A tryptophan at the edge of the active site dominates this surface, with arginines close by and a greasy patch a short way off. The target is a glutaredoxin from Acidobacteriota, one of a family of small thiol-disulfide redox proteins, and the binder is a nanobody. Nothing here was tested at the bench: structures were predicted, and each effect was called from the model's own confidence in the interface.

Target: MQSSSHIGDNTPMELLVYSADWCRDCREAKRFLATHSIPYTEINIETTPGAADKVIAQTGKRGIPQFVLDGKWIQPYKPGQGFLHDEMSALFGVNANK

Starting nanobody: QVQLVESGGGLVQAGGSLRLSCAASGSTSIIDLMGWYRQAPGKQRDFLAVITSDGKPYYADSVKGRFTISRDNAKNTAYLQMNSLKVEDTAVYYCAATEGDYDIFQYWGQGTQVTVSS

In silico complex, binder last:
């Protein structure tokens, strides 16, 4: 069965979000996902042992949030710009103005 | 290279208070985040509090209402005021900091022992 890029196909997506409660871009990312009813599992770097180290190992950077979509690491923000709303709307196949 | 030095640890009776300090030196950039963690023997290191350069604090639920983080940007120093201390607060307390826009702490202090006796 060929997977679709559009959210809402009957093929489930696995989305992990590496975050912390004090992180502004993380709150924006979670708000985006909630607004579009995109399910995710939060991995809080302050409460999950080794999570911060994994972000560094996988991305080479010390930045959050990070998305892991079906095992693929995606940086949903850009330093100086914040959360990449248009790029993430395209990625998940949702309306940017919703 | 940033160096962090904690001070203010020691022995205190349950119900008492302590104030920890963490002085950062050697920074070539703005110190952005400063935070406090602790580790008891045989346990994982626990997040306690973090404060941004504009002074906005965030707390772990376990210490909210009892601990207060603050900072003095002119001195690159963070403080942890610990009130209503309990025996379970016994741990080595670590300061952490970032330079620039990073969210994951780059620098850690050597730690200061806090012991709360009943």
């Amino acid at each position: 069965m060929q997977s679709s890029s559009h959210i809402g196909d009957n093929t489930p997506m696995e989305l992990l979000v590496y975050s912390a409660d004090w992180c502004r871009d993380c709150r924006e990312a979670k708000r985006f996902l909630a607004t579009h009813s995109i399910p995710y599992t939060e991995i809080n770097i302050e409460t999950t042992p080794g999570a911060a180290d994994k972000v560094i190992a996988q991305t080479g950077k010390r930045g959050i949030p990070q998305f892991v979509l079906d095992g693929k690491w995606i940086q949903p923000y850009k330093p100086g710009q914040g959360f990449l709303h248009d790029e993430m709307s395209a990625l998940f196949g949702v309306n940017a103005n919703k | 290279q940033v160096q962090l030095v904690e001070s203010g640890g020691g022995l205190v009776q349950a119900g008492g208070s302590l104030r920890l300090s963490c002085a950062a030196s050697g920074s070539t950039s703005i110190i952005d985040l400063m935070g406090w963690y602790r580790q008891a023997p045989g346990k994982q290191r626990d997040f306690l509090a973090v404060i941004t350069s504009d002074g906005k604090p965030y707390y772990a639920d376990s210490v909210k209402g009892r601990f207060t983080i603050s900072r003095d940007n002119a001195k690159n120093t963070a403080y942890l005021q610990m009130n209503s201390l309990k025996v379970e607060d016994t741990a080595v307390y670590y300061c952490a900091a970032t330079e620039g826009d990073y969210d994951i702490f780059q620098y850690w202090g050597q730690g200061t022992q806090v012991t709360v006796s009943s």

Numbering runs straight along each chain, so it won't match the usual antibody schemes. The tryptophan is the target's Trp22. In the starting model the binder's Leu33 (CDR1), Val50 and Tyr58 (CDR2) and framework Phe47 all lay against it. Framework Tyr37 hydrogen-bonded to the target's Glu46, and Gln44 touched Pro49. From CDR3, Ile104 reached the patch formed by the target's Ala52, Val55 and Ile56, beside Arg62. Each trial below is compared with the parent sequence, meaning the best design up to that point.

### Trial 1: p.Tyr58His and p.Gln106Asp

In silico, the p.Tyr58His, p.Gln106Asp variant's affinity declined relative to the parent sequence, which was kept. Position 58 is in CDR2, where Tyr58 sat on the target's Trp22; His58 still touched Trp22 and added Asp21. Position 106, late in CDR3, stayed against the target's Arg62 as either Gln or Asp. A likely factor is that histidine is a smaller, more polar ring than tyrosine, offering less to a tryptophan. The pair was tested together, so the blame can't be divided.

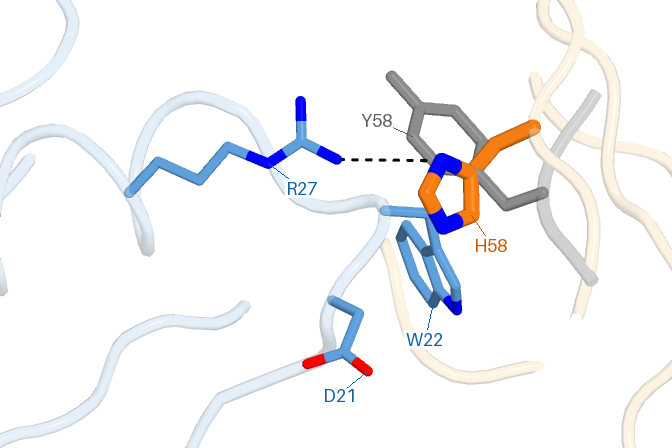
Close-up of p.Tyr58His, with the old side chain in gray, the new one in orange and the target's Asp21, Trp22 and Arg27 in blue. Dashes in these pictures mark polar contacts in a single prediction; only those that persist from model to model count as bonds in the text.

### Trial 2: p.Tyr102Trp and p.Ile104Arg

Mutant p.Tyr102Trp, p.Ile104Arg; the predicted target binding diminished sharply, and the parent sequence stayed. Both residues are in CDR3. Tyr102 had rested on the target's Arg62, while Ile104 filled the patch of Ala52, Val55 and Ile56 and paired backbone to backbone with Arg62. The model couldn't place the variant reliably, so there are no new contacts to read. Arg104 probably hurt, since it would bring a positive charge to a greasy patch next to the target's own arginine.

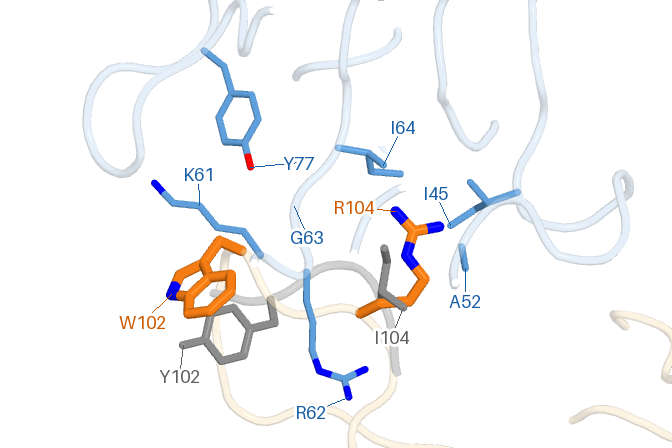
Close-up of p.Ile104Arg and p.Tyr102Trp, the variant laid onto the earlier design's pose, with the target's Ala52, Ile56, Arg62 and Ile64 among the residues drawn.

### Trial 3: p.Leu33Pro, p.Val50Ile and p.Ile104Val

If you make p.Leu33Pro, p.Val50Ile and p.Ile104Val in this binder, predicted binding to the target goes down, and by a lot. The parent sequence was retained. Leu33 in CDR1 and Val50 in CDR2 both lay on the target's Trp22, and Ile104 occupied the greasy patch. No trustworthy placement came out for the triple variant. Proline is rigid and could have disturbed CDR1, but that is only a guess: the other two swaps were mild in chemistry, and none of the three was tried alone.

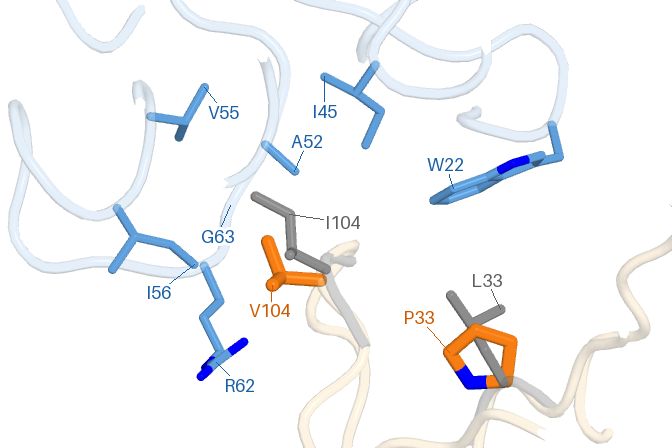
Close-up of p.Ile104Val and p.Leu33Pro, the variant laid onto the earlier design's pose, with the target's Trp22, Ala52, Val55, Ile56 and Arg62 among the residues drawn.

### Trial 4: p.Lys56Glu and p.Phe105Leu

Variant p.Lys56Glu, p.Phe105Leu -> predicted affinity gain, a plain one, and this became the new parent sequence. Lys56 in CDR2 had been near the target's Arg27, positive facing positive. Glu56 removed that clash of charge, which probably helped, although it formed no steady contact in this model. In CDR3, Leu105 kept the backbone hydrogen bond to Arg62 that Phe105 had made. Nearby, Tyr58 gained a hydrogen bond to Arg27 and contact with Asp21, while Asp103 moved off Trp22 and onto Arg62.

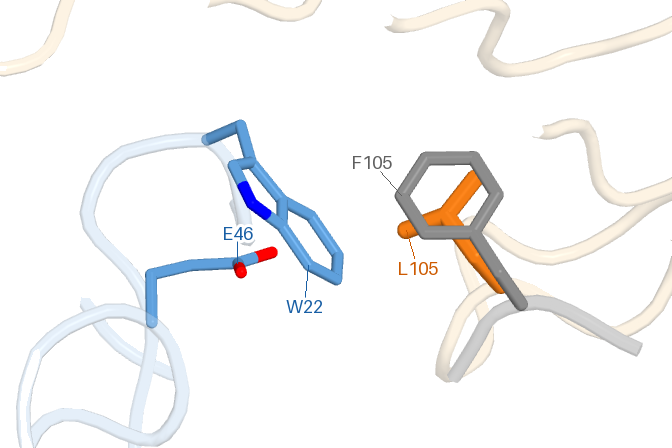
Close-up of p.Phe105Leu, with the target's Trp22 and Glu46 drawn.

### Trial 5: p.Tyr58Ile and p.Asp101Tyr

In silico, the p.Tyr58Ile, p.Asp101Tyr variant's affinity declined heavily relative to the parent sequence, so neither mutation was carried forward. Tyr58 had been touching the target's Asp21 and Trp22 and hydrogen-bonding to Arg27. Asp101, in CDR3, had only grazed Pro79. The variant's pose was too uncertain to interpret. Isoleucine has neither an aromatic ring for Trp22 nor a hydroxyl for Arg27, a plausible part of the drop, but Tyr101 may have contributed too.

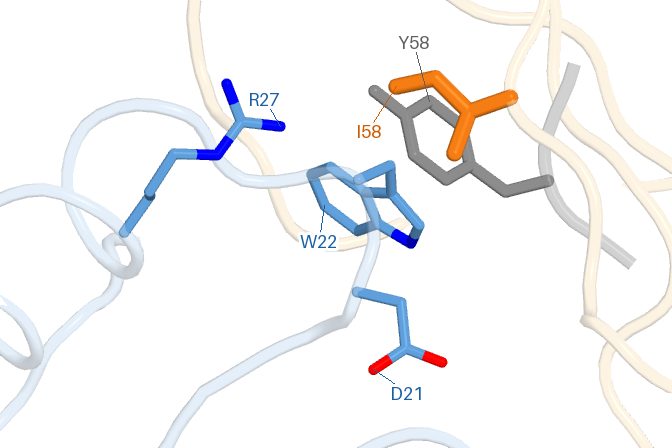
Close-up of p.Tyr58Ile, with the target's Asp21, Trp22 and Arg27 drawn.

### Trial 6: p.Tyr58Phe and p.Tyr102Trp

Mutant p.Tyr58Phe, p.Tyr102Trp; the predicted target binding diminished, and the parent sequence held its place. Phe58 kept to the target's Asp21 and Trp22 but gave up the hydrogen bond to Arg27. In CDR3, Tyr102 had been against Arg24, whereas Trp102 sat on Lys61, Arg62 and Gly63. Ile104 lost its contacts with Ile45 and Ile64 along the way. The bulkier tryptophan may have pushed CDR3 out of its better arrangement, though the pair doesn't show which mutation mattered more.

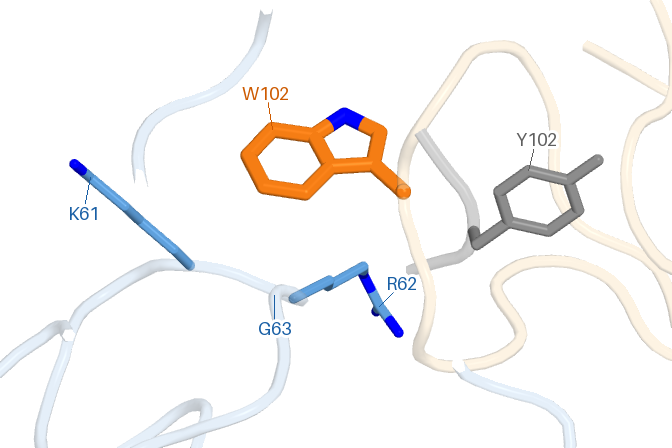
Close-up of p.Tyr102Trp, the old binder laid onto the new pose, with the target's Lys61, Arg62 and Gly63 drawn.

### Trial 7: p.Val50Phe and p.Asp54Tyr

If you make p.Val50Phe and p.Asp54Tyr in this binder, predicted binding to the target goes down steeply, and the parent sequence was left alone. Both sites are in CDR2. Val50 lay on the target's Trp22, and Asp54 formed a salt bridge with Arg24. The variant couldn't be docked with any certainty. Tyrosine has no negative charge to offer Arg24, which probably cost something. Phe50 is also much larger than valine and may have crowded the site.

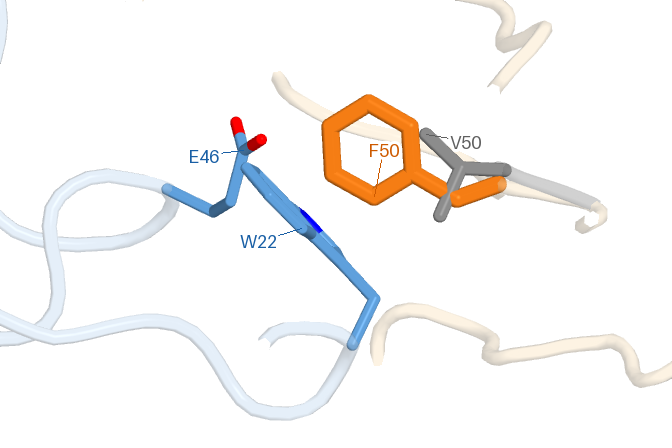
Close-up of p.Val50Phe, the variant laid onto the earlier design's pose, with the target's Trp22 and Glu46 drawn.

### Trial 8: p.Asp54Gly and p.Tyr58Leu

Variant p.Asp54Gly, p.Tyr58Leu -> predicted affinity loss, a large one, and the parent sequence was unchanged. Before the swap, Asp54 was bridged to the target's Arg24, and Tyr58 covered Asp21 and Trp22 while hydrogen-bonding to Arg27. Afterward the model gave no dependable pose. Gly54 has no side chain to answer Arg24, and Leu58 is greasy but not aromatic, so both changes plausibly took something away.

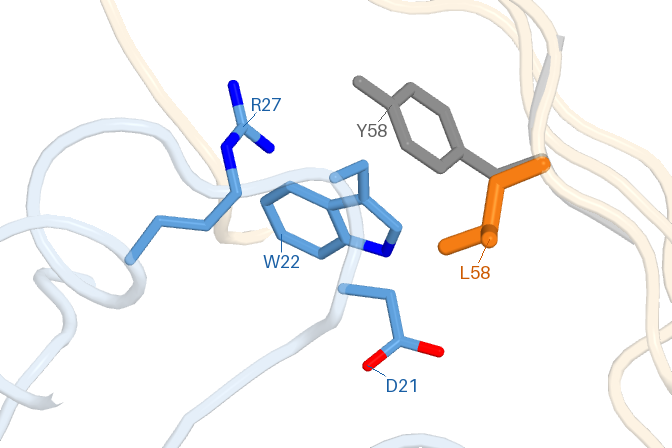
Close-up of p.Tyr58Leu, the variant laid onto the earlier design's pose, with the target's Asp21, Trp22 and Arg27 drawn.

### Trial 9: p.Asp54Gln and p.Tyr58Leu

In silico, the p.Asp54Gln, p.Tyr58Leu variant's affinity declined severely relative to the parent sequence, which again stood. This repeated Leu58 with a different partner: Gln54 is polar and longer than aspartate, but it carries no charge. The lost interactions were the same, Asp54 with the target's Arg24 and Tyr58 with Asp21, Trp22 and Arg27, and the new pose was again unreliable. A polar group at 54 wasn't enough to offset Leu58, if Leu58 was the main problem.

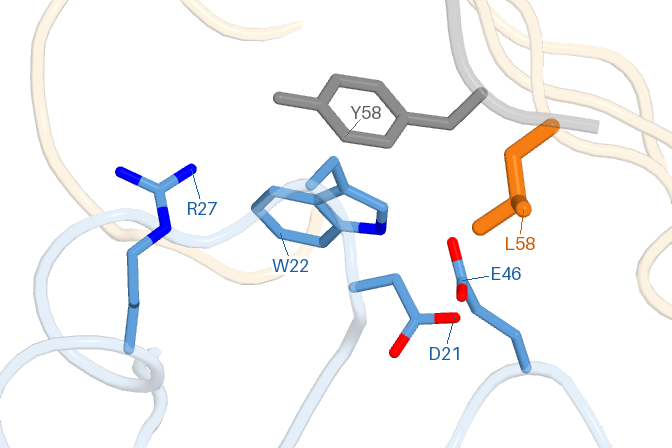
Close-up of p.Tyr58Leu, with the target's Asp21, Trp22, Arg27 and Glu46 drawn.

### Trial 10: p.Asp103Asn and p.Ile104Asp

Mutant p.Asp103Asn, p.Ile104Asp; the predicted target binding diminished greatly, and neither CDR3 mutation was kept. This time the new pose was readable, and it had shifted. Asn103 picked up plenty, including a hydrogen bond to the target's Asp25 and backbone pairing with Ile64. Ile104, however, had covered Ile45, Ala52, Val55, Ile56 and Ile64, and Asp104 touched only Lys61 and Gly63. A charged aspartate is a poor match for a greasy patch, and the new polar contacts evidently didn't compensate.

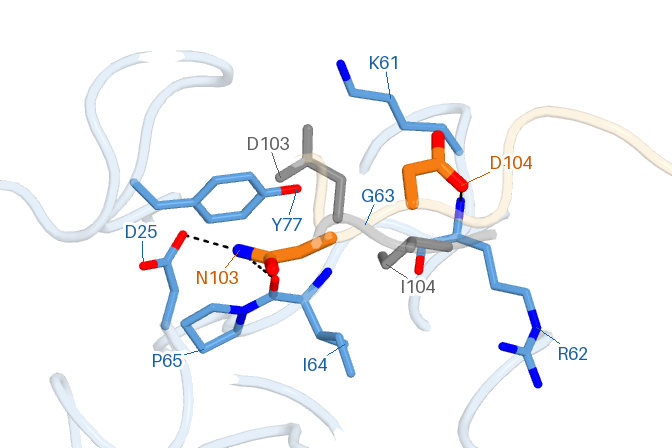
Close-up of p.Ile104Asp and p.Asp103Asn, the old binder laid onto the new pose, with the target's Asp25, Arg62, Gly63, Ile64 and Tyr77 among the residues drawn.

### Trial 11: p.Asp103Glu and p.Gln106Gly

If you make p.Asp103Glu and p.Gln106Gly in this binder, predicted binding to the target goes up, and the double mutant became the parent sequence. Glu103 stayed against the target's Arg62 just as Asp103 had, keeping the negative charge. Gly106 gave up most of Gln106's contact with that same arginine, and Ile104 lost its touch on Ile45. On contacts alone you wouldn't have expected a gain, so the reason remains open.

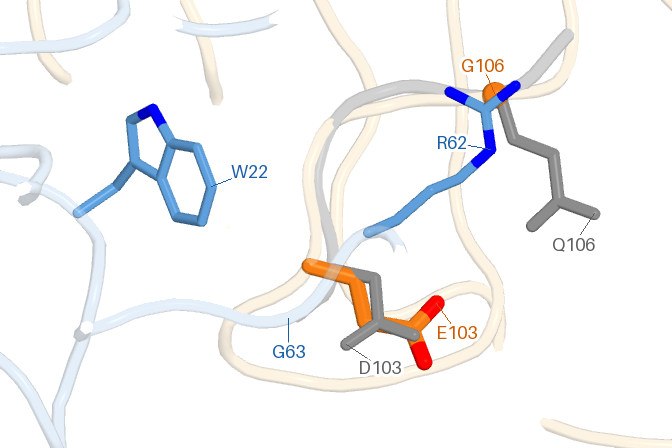
Close-up of p.Asp103Glu and p.Gln106Gly, with the target's Trp22, Arg62 and Gly63 drawn.

### Trial 12: p.Val50Tyr and p.Tyr102Gln

Variant p.Val50Tyr, p.Tyr102Gln -> predicted affinity loss, again large, with the parent sequence kept. Val50 had been lying on the target's Trp22 from CDR2, and Tyr102 had been touching and hydrogen-bonding to Arg24 from CDR3. No pose could be trusted for the variant. Tyr50 is far bulkier than valine, and crowding near Trp22 is a reasonable suspicion, but Gln102 could share the blame.

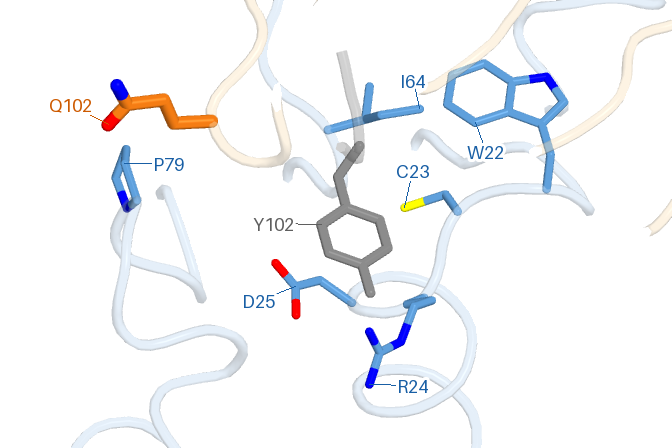
Close-up of p.Tyr102Gln, the variant laid onto the earlier design's pose, with the target's Trp22, Arg24, Asp25 and Ile64 among the residues drawn.

### Trial 13: p.Asp101Ser and p.Tyr102Ser

In silico, the p.Asp101Ser, p.Tyr102Ser variant's affinity improved over the parent sequence, and it took over that role. Asp101 had made no lasting contact, and Ser101 merely skimmed Trp22, Cys23 and Arg24. Ser102 swapped Tyr102's hold on Arg24 for hydrogen bonds to the target's Asp25, side chain and backbone, plus backbone pairing with Ile64. Glu103 also gained a salt bridge with Arg62, and Thr98 a hydrogen bond to it. A small polar residue probably let CDR3 settle closer to Asp25.

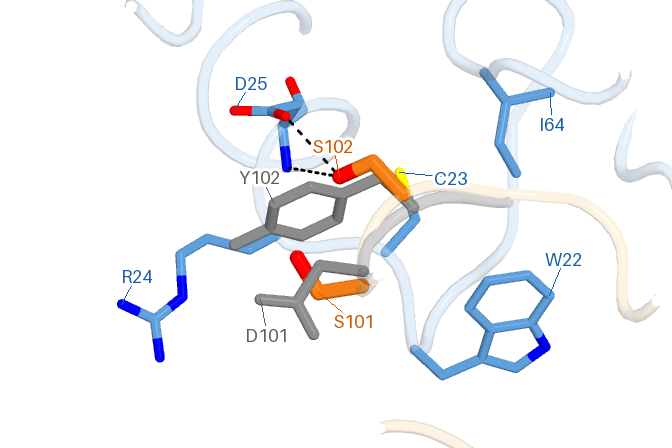
Close-up of p.Tyr102Ser and p.Asp101Ser, with the target's Trp22, Cys23, Arg24, Asp25 and Ile64 drawn.

### Trial 14: p.Tyr58Trp and p.Ser102Thr

Mutant p.Tyr58Trp, p.Ser102Thr; the predicted target binding diminished, and the parent sequence was retained. Trp58 covered the target's Asp21, Trp22 and Arg27 but no longer hydrogen-bonded to Arg27. Thr102 kept the backbone pairing with Ile64 yet lost the hydrogen bonds to Asp25. The links from Thr98 and Glu103 to Arg62 disappeared as well. Threonine's extra bulk may have spoiled the close fit at Asp25, with Trp58's share unknown.

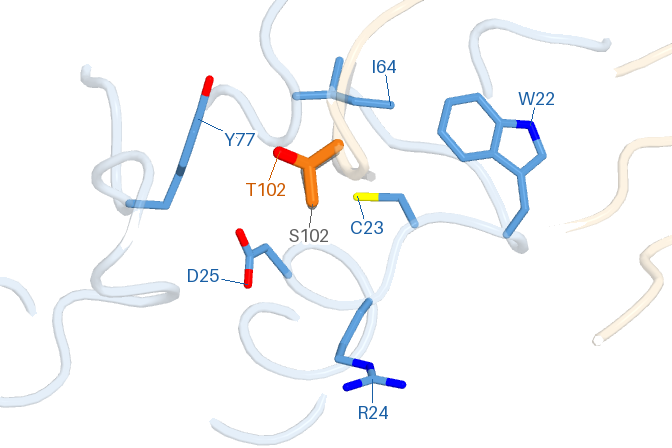
Close-up of p.Ser102Thr, with the target's Trp22, Asp25, Ile64 and Tyr77 among the residues drawn.

### Trial 15: p.Tyr58Ala and p.Leu105Phe

If you make p.Tyr58Ala and p.Leu105Phe in this binder, predicted binding to the target goes down, so the parent sequence remained. Ala58 scarcely reached the target's Trp22 and left Asp21 and Arg27 without a partner. Phe105, the starting residue at that site, stayed on Trp22 and regained a backbone hydrogen bond to Arg62. The loss of the large ring at 58 is the likelier cause, though not a proven one.

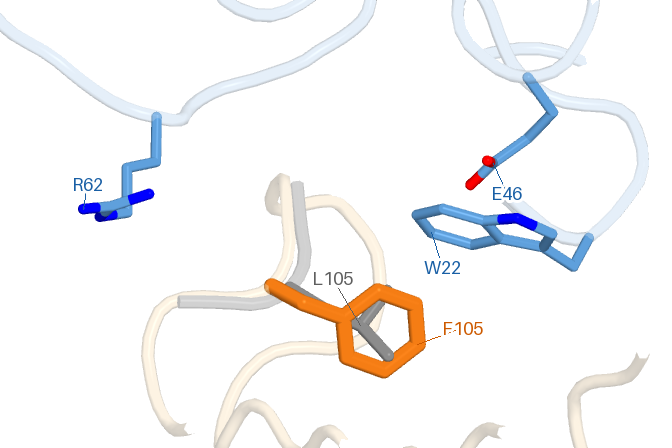
Close-up of p.Leu105Phe, with the target's Trp22, Glu46 and Arg62 drawn.

### Trial 16: p.Asp32Glu, p.Tyr58Phe and p.Thr98Ser

Variant p.Asp32Glu, p.Tyr58Phe, p.Thr98Ser -> predicted affinity gain, and the triple mutant became the parent sequence. Phe58 stayed on the target's Asp21 and Trp22 without the hydrogen bond to Arg27. Position 32, in CDR1, had no steady contact before or after. Ser98 dropped Thr98's hydrogen bond to Arg62, and Glu103's salt bridge with Arg62 went too. The contacts don't account for the improvement; they show only that an aromatic ring was retained at 58.

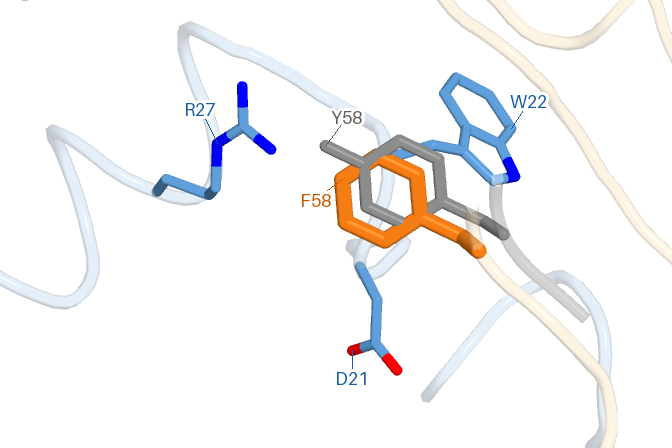
Close-up of p.Tyr58Phe, with the target's Asp21, Trp22 and Arg27 drawn.

### What this target wants from a binder

The product of trial 16 was the best design overall, predicted to be far better than the start, with a confident modelled interface.

Final nanobody: QVQLVESGGGLVQAGGSLRLSCAASGSTSIIELMGWYRQAPGKQRDFLAVITSDGEPFYADSVKGRFTISRDNAKNTAYLQMNSLKVEDTAVYYCAASEGSSEILGYWGQGTQVTVSS

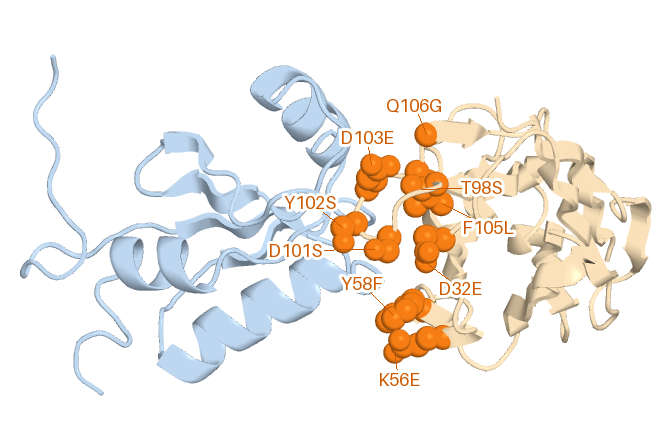
The whole final complex, with the target in pale blue, the binder in pale orange and the side chains that differ from the start as orange spheres.

The predictions favored covering the target's Trp22 with greasy binder side chains: Leu33, Phe47, Val50, Phe58 and Leu105 all did so in the final model. At 58 they leaned toward an aromatic ring. Leucine and isoleucine went with large losses, though always alongside another mutation, and phenylalanine lost in one combination and won in another. Val50 is best left alone, since isoleucine, phenylalanine and tyrosine all appeared in variants that fell badly.

Position 104 needs a greasy side chain for the target's Ala52, Val55 and Ile56. Arginine and aspartate there accompanied severe losses; so did valine, but within a triple mutant. At 102, small serine reached Asp25 and came out ahead, while tryptophan, glutamine and threonine all sat in losing combinations.

Around the target's arginines, negative charge looks sensible. Glu56 formed a salt bridge with Arg27 in the final model, and Glu103 stayed against Arg62. Replacing Asp54 always coincided with a large loss, although its bridge to Arg24 isn't among the final contacts. Framework Tyr37 and Gln44, at Glu46 and Pro49, were never varied, so keeping them is simply the cautious choice. Nearly every lesson comes from mutations made together, so single mutants would be the natural next check.